The target was an oxidoreductase from leotiomyceta.

Target sequence: MLTADSDAELEDIFLTNVFAPIRLARTVLPHMRRTGAGVIFNVAGIGGFSGSPNAGAYCSSKAALATFTEALQRETGPLGIRVCLVQLGHFRTAFLKAGHRLHTALRIVDYDPVLDPLRKAFNGLDGHQPGDPGKAARALVHIASLGADSIPTLLALGSDVVPAELSAHEAKRQAFLAHDTWTNSMGFDA

Starting minibinder sequence: MDDDDVVEVELPRSSGGTVRGRARAEARAIINPPAFDEDPELRELLEDHIAEGDEDISIAFFDIDD

Modelled complex:
Amino acid sequence: MLTADSDAELEDIFLTNVFAPIRLARTVLPHMRRTGAGVIFNVAGIGGFSGSPNAGAYCSSKAALATFTEALQRETGPLGIRVCLVQLGHFRTAFLKAGHRLHTALRIVDYDPVLDPLRKAFNGLDGHQPGDPGKAARALVHIASLGADSIPTLLALGSDVVPAELSAHEAKRQAFLAHDTWTNSMGFDA
Amino acid sequence: MDDDDVVEVELPRSSGGTVRGRARAEARAIINPPAFDEDPELRELLEDHIAEGDEDISIAFFDIDD
Repeated sequence: MLTADSDAELEDIFLTNVFAPIRLARTVLPHMRRTGAGVIFNVAGIGGFSGSPNAGAYCSSKAALATFTEALQRETGPLGIRVCLVQLGHFRTAFLKAGHRLHTALRIVDYDPVLDPLRKAFNGLDGHQPGDPGKAARALVHIASLGADSIPTLLALGSDVVPAELSAHEAKRQAFLAHDTWTNSMGFDA
Repeated sequence: MDDDDVVEVELPRSSGGTVRGRARAEARAIINPPAFDEDPELRELLEDHIAEGDEDISIAFFDIDD
């Protein structure tokens, strides 16, 4: 729950999910630039394309990694370096276990009507995730072995990823279409 | 990782401990997987597929040390 996370909890999530992979990518890039070749896969997650109640810090960290990865793709592509964003669906992970599903030391009861259904859904998902991590590992290694031109810039692993992402994008599209009167009047007068 | 061309990052945590990441600098492909505590089974399976001598692919693992 974003409003109940401690500063340390927020910082640790971003350190682990954003800053560490970004720092490592920046460390290997000088070599890849010198050779004019290289491939980087950044694995984000299904929560990175929209915020969910009780998962704001986690979702934000995955969204930050995804956006950084998109910028990196545009910067390095002309240099012969291929960068792939991997959107990983719900796999059997420690994240959904009781100790890791964005648990905070604080429960603010005002949020219970919103969060209780989501907690039940996450608890019911634990141990029943549709994705097989063995298949994800084999796919990543196989795709990493391909020539750079055969490696996609966006890779969805898990049958739940594409439907969830397209649904989130459509909701945002509808919201944007509803507000065009104000949006287009901010320019300087010719 | 026995290669002299290993790159490393170390990031101290606010809650204590250090996030460490390592990769072979000369690998053709680098995989940044989810954090270990997020998906330990995926990380282990990636290590198994690559540790059998595929020097073209390196996994950058972010372990948490105390």

All structures and shifts in binding described here were predicted by computation, and none was checked by measurement.

The first variant changed the binder's leucine 11 to tyrosine, and the predicted verdict was neutral for binding. On the first strand, Leu11 lay against the target's Leu15, Phe19, Ala20 and Arg23. Tyrosine kept all of these except Phe19, suggesting that this largely nonpolar patch accepted a ring but gained nothing from it. The starting design remained the template, the base for further changes.

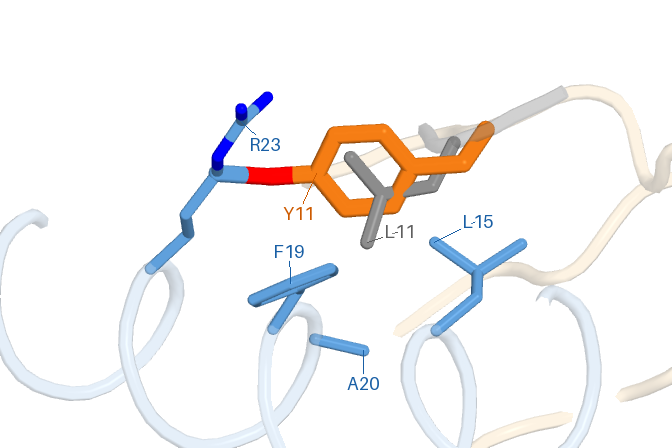
Leucine 11 to tyrosine, with the old side chain in gray, the new one in orange, and the target's Leu15, Phe19, Ala20 and Arg23 in blue. Here and below, any dashes link polar atoms that lie close in one sampled model; the text follows the consensus of the predictions, so the two can differ.

As a result of changing leucine 42 to phenylalanine, predicted affinity increased. From the binder's helix, leucine had touched the target's Pro133, Ala136 and Ala137. Phenylalanine kept both alanines and traded Pro133 for Leu88, so the larger ring probably filled this hydrophobic space better. Next door, the binder's Glu41 gained a hydrogen bond to the backbone of target Ala94. This variant became the template.

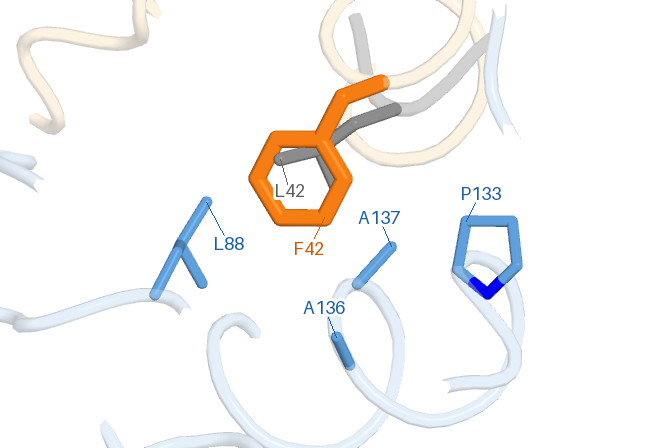
Leucine 42 to phenylalanine, beside the target's Leu88, Pro133, Ala136 and Ala137.

Where glutamate 38 was changed to aspartate and phenylalanine 62 to alanine, computed affinity was preserved. The binder's loop residue Glu38 had made a salt bridge with target Lys62, a hydrogen bond with Tyr58 and contact with Phe95. Its fourth-strand Phe62 had covered the target's Ala20, Pro21 and Leu24. Neither shorter replacement held a steady contact, and the contacts did not explain why that cost so little. The template stayed.

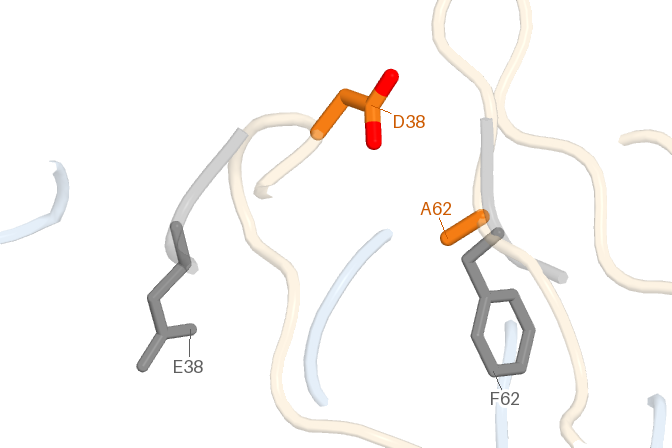
Glutamate 38 to aspartate and phenylalanine 62 to alanine, with the old binder laid onto the new pose and no target residue near enough to draw.

The next variant paired leucine 46 to arginine with isoleucine 64 to valine, and was predicted to be strongly destabilizing for binding. The helix residue Leu46 had rested on the target's Ala137 and Leu140, while binder Ile64 only grazed target Thr16. Neither new residue kept a lasting contact, and the binder shifted. A charge on a nonpolar helix face was the likelier cause, though it was not tested alone. Both changes were dropped.

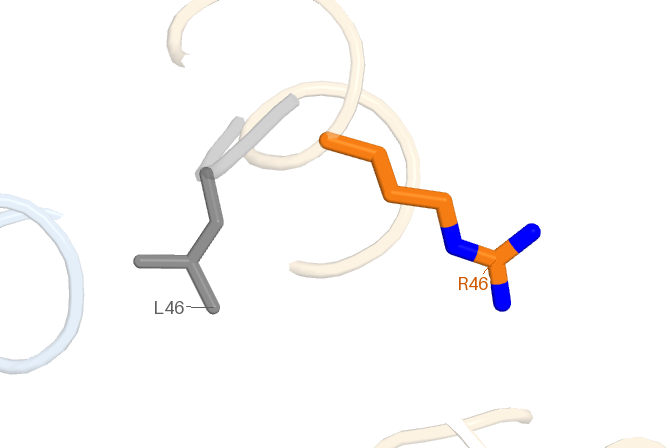
Leucine 46 to arginine, with the old binder laid onto the new pose and no target residue within drawing range.

As a result of changing valine 19 to threonine and isoleucine 64 to methionine, modelled affinity fell sharply. Val19, on the binder's second strand, had leaned on target Leu15. Threonine would bring a hydroxyl to that greasy contact, but the variant could not be placed reliably on the target, so this explanation remained a guess. The template was kept.

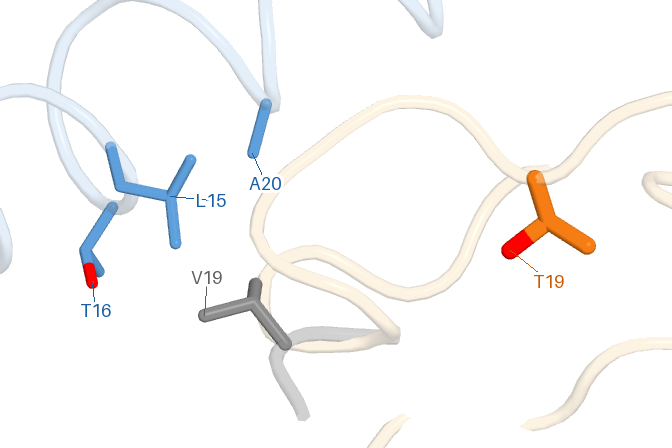
Valine 19 to threonine, laid onto the earlier design's pose near the target's Leu15, Thr16 and Ala20.

Where leucine 11 was changed to isoleucine and aspartate 39 to methionine, predicted affinity held. Ile11 covered the same target patch as leucine and added Arg23. In the binder's loop, Met39 gave up aspartate's hydrogen bond to target Thr93 but lay against Leu88, Phe91 and Thr93, while binder Phe42 lost its own contact with Leu88. Gains and losses may have cancelled, and neither change was adopted.

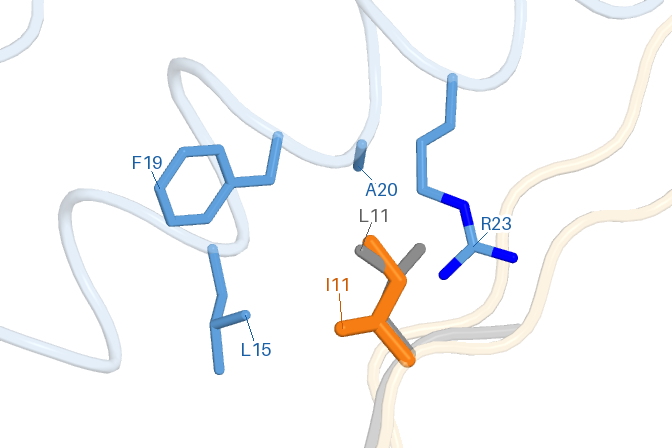
Leucine 11 to isoleucine, among the target's Leu15, Phe19, Ala20 and Arg23.

For isoleucine 64 to tyrosine, the computed verdict was neutral. Both side chains merely brushed target Thr16 from the fourth strand, which suggested that this position contributed little. Elsewhere, the binder's Arg13 lost its salt bridge to target Asp12 without evident cost. The template did not change.

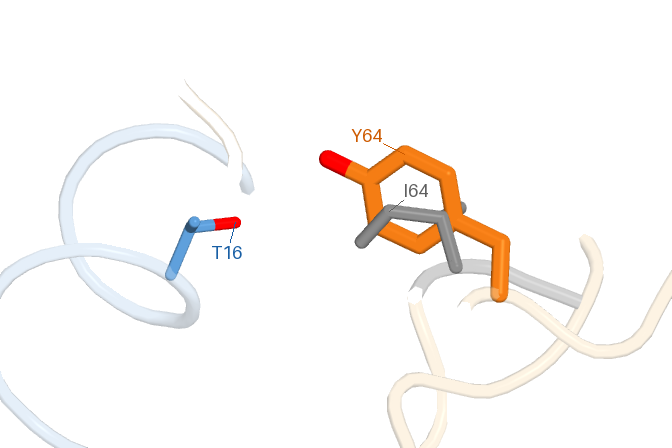
Isoleucine 64 to tyrosine, next to the target's Thr16.

As a result of changing alanine 29 to valine and leucine 46 to alanine, predicted affinity dropped steeply. No dependable pose emerged. Ala29, on the binder's third strand, had been just within reach of the target's Val39 and Ala144, and a branched side chain might have crowded them. Alanine at 46 would also remove most of the side chain that met target Ala137 and Leu140. Either could have been responsible, and both were discarded.

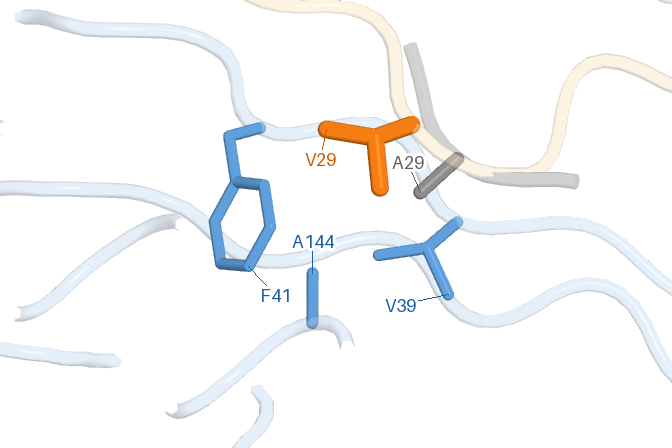
Alanine 29 to valine, near the target's Val39, Phe41 and Ala144.

Where asparagine 32 and aspartate 39 were both changed to glutamate, modelled affinity fell a long way. The third-strand Asn32 had paired its backbone with the target's Phe41 and Val43, hydrogen bonded to Asn42 and touched Pro21. Glu32 retained only a faint contact with Val43. Since binder Glu39 still engaged target Thr93 and added Ala94, the broken strand pairing seemed the more probable cause. The template stood.

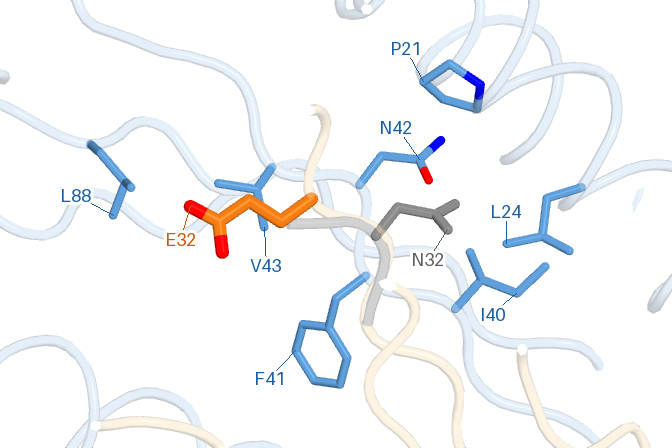
Asparagine 32 to glutamate, with target residues including Pro21, Phe41, Asn42 and Val43.

A variant combining glutamate 26 to threonine with phenylalanine 62 to alanine was predicted to be stabilizing for binding. In a binder loop, Thr26 lost glutamate's contact with target His31. Ala62 only skimmed target Ala20, where the ring had also covered Pro21 and Leu24. These losses did not explain the gain, and neither change had been tried alone. Both entered the template.

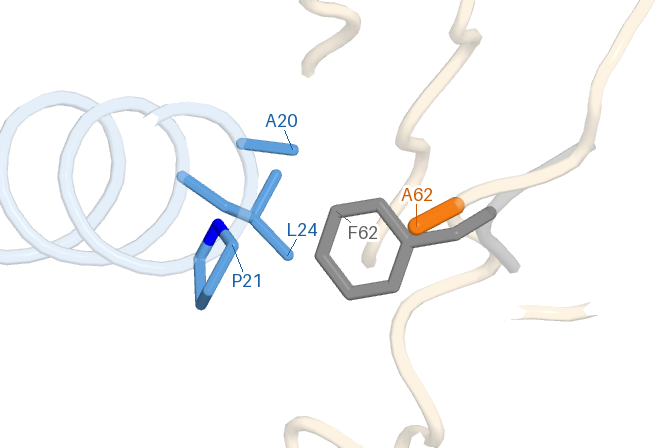
Phenylalanine 62 to alanine, facing the target's Ala20, Pro21 and Leu24.

As a result of changing isoleucine 30 to tyrosine and glutamate 41 to histidine, computed affinity decreased greatly. On the third strand, Tyr30 kept isoleucine's backbone bonds to the target's Val39 and Phe41 and its contact with Val28, and also reached Met32. On the helix, His41 lost glutamate's contact with target Thr93. The binder moved, perhaps pushed by the bulky ring, and its Ile31 came away from target Phe41. Neither change was kept.

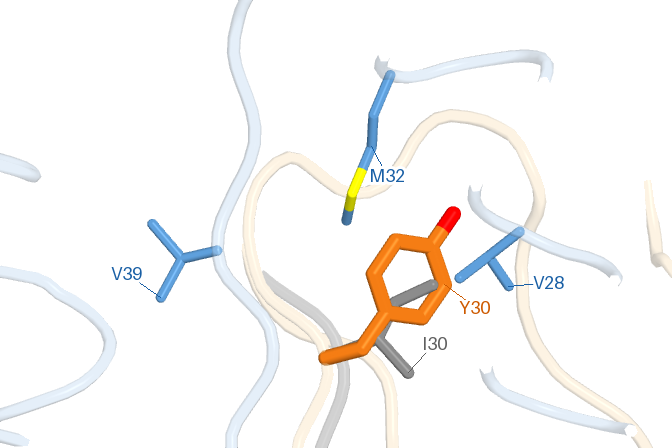
Isoleucine 30 to tyrosine, beside the target's Val28, Met32 and Val39.

Where isoleucine 30 was changed to histidine and leucine 46 to phenylalanine, predicted affinity plunged. Two aliphatic side chains, one on target Val28 and the other on target Ala137 and Leu140, had become rigid rings. A poor fit at either site was plausible, but there was no trustworthy pose to inspect. The template was retained.

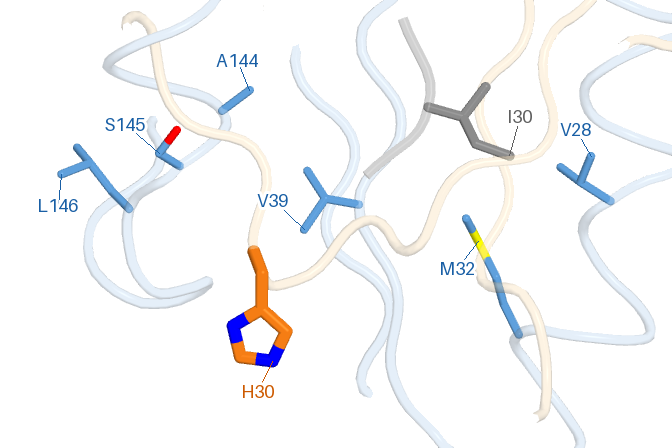
Isoleucine 30 to histidine, laid onto the earlier design's pose among target residues including Val28, Met32 and Val39.

For asparagine 32 to alanine together with histidine 49 to leucine, the modelled verdict was destabilizing. Ala32 preserved the backbone pairing with the target's Phe41 and Val43 but lost the hydrogen bond to Asn42 and the contact with Pro21. On the binder's helix, Leu49 met target Ala137, Arg138 and Val141 just as histidine had. That pointed tentatively to the missing asparagine amide, and the pair was set aside.

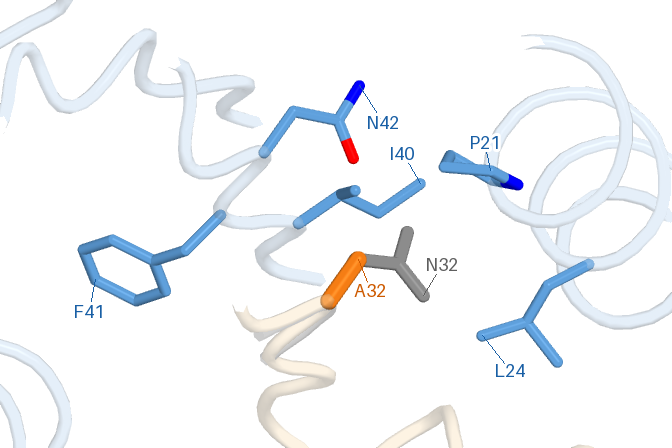
Asparagine 32 to alanine, near the target's Pro21, Leu24, Ile40, Phe41 and Asn42.

As a result of changing glutamate 38 to alanine and glutamate 55 to aspartate, expected affinity decreased. Both positions lay in binder loops. Ala38 lost the links to the target's Tyr58, Lys62 and Phe95, and Asp55 no longer reached target Ser145. Aspartate at 38 had shed the same links in a neutral variant, so their loss alone was an incomplete explanation. The template stayed as it was.

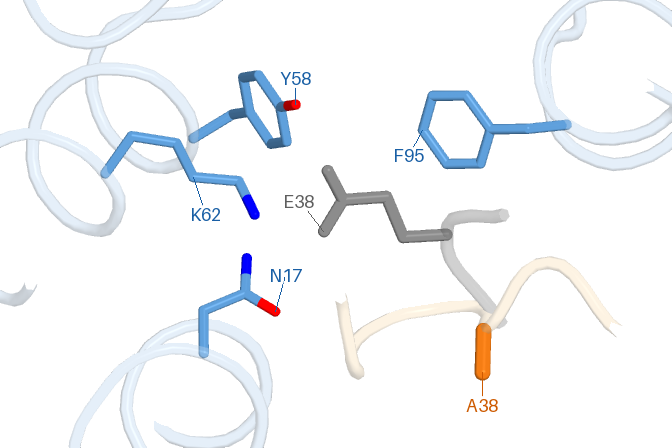
Glutamate 38 to alanine, with the target's Asn17, Tyr58, Lys62 and Phe95.

Where proline 33 was changed to leucine and leucine 45 to arginine, predicted affinity climbed. Just past the third strand, Leu33 settled against target Val43, which proline had hardly reached. On the helix, Arg45 kept leucine's contact with target Gly134 but not Pro133. The binder's Asn32 gained a hydrogen bond to the backbone of target Pro21, and its Pro34 and Phe42 picked up target Asn17 and Pro133, respectively. Removing a rigid proline may have let the loop seat better, although the two changes were never separated. Both were carried forward.

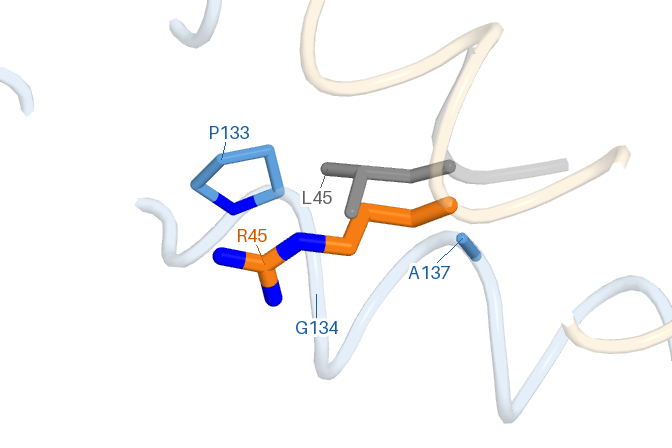
Leucine 45 to arginine, beside the target's Pro133, Gly134 and Ala137.

That variant was the best overall, with a confidently modelled interface and far better predicted binding than the start. It carried glutamate 26 to threonine, proline 33 to leucine, leucine 42 to phenylalanine, leucine 45 to arginine and phenylalanine 62 to alanine.

Final sequence: MDDDDVVEVELPRSSGGTVRGRARATARAIINLPAFDEDPEFRERLEDHIAEGDEDISIAFADIDD

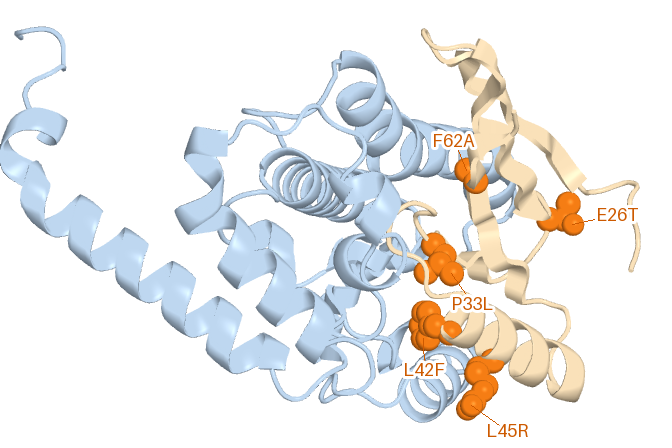
The whole final complex, with the target in pale blue, the binder in pale orange and the side chains that differ from the start as orange spheres.

For this target, the predictions favored a binder strand, around positions 28 to 32, that paired its backbone with the target's Val39, Phe41 and Val43. The preferred side chains were an aliphatic isoleucine at 30, against target Val28, and a neutral asparagine at 32, bonded to target Asn42. On the binder's helix, they favored phenylalanine at 42, the only improvement isolated on its own, and leucine at 46, against target Ala137 and Leu140. Nonpolar binder residues at 11 and 19 covered the region around target Leu15, with some freedom of shape at 11. The binder's Thr26 with Ala62, and Leu33 with Arg45, were supported only as pairs.

The predictions disfavored variants with rings at binder position 30, glutamate or alanine at 32, or a charged, tiny or aromatic residue at 46. Threonine at 19, valine at 29 and alanine at 38 also appeared only in poorer variants. Each of these came with a second change, so the firmest warnings were the repeated ones, against replacing the binder's Ile30, Asn32 and Leu46.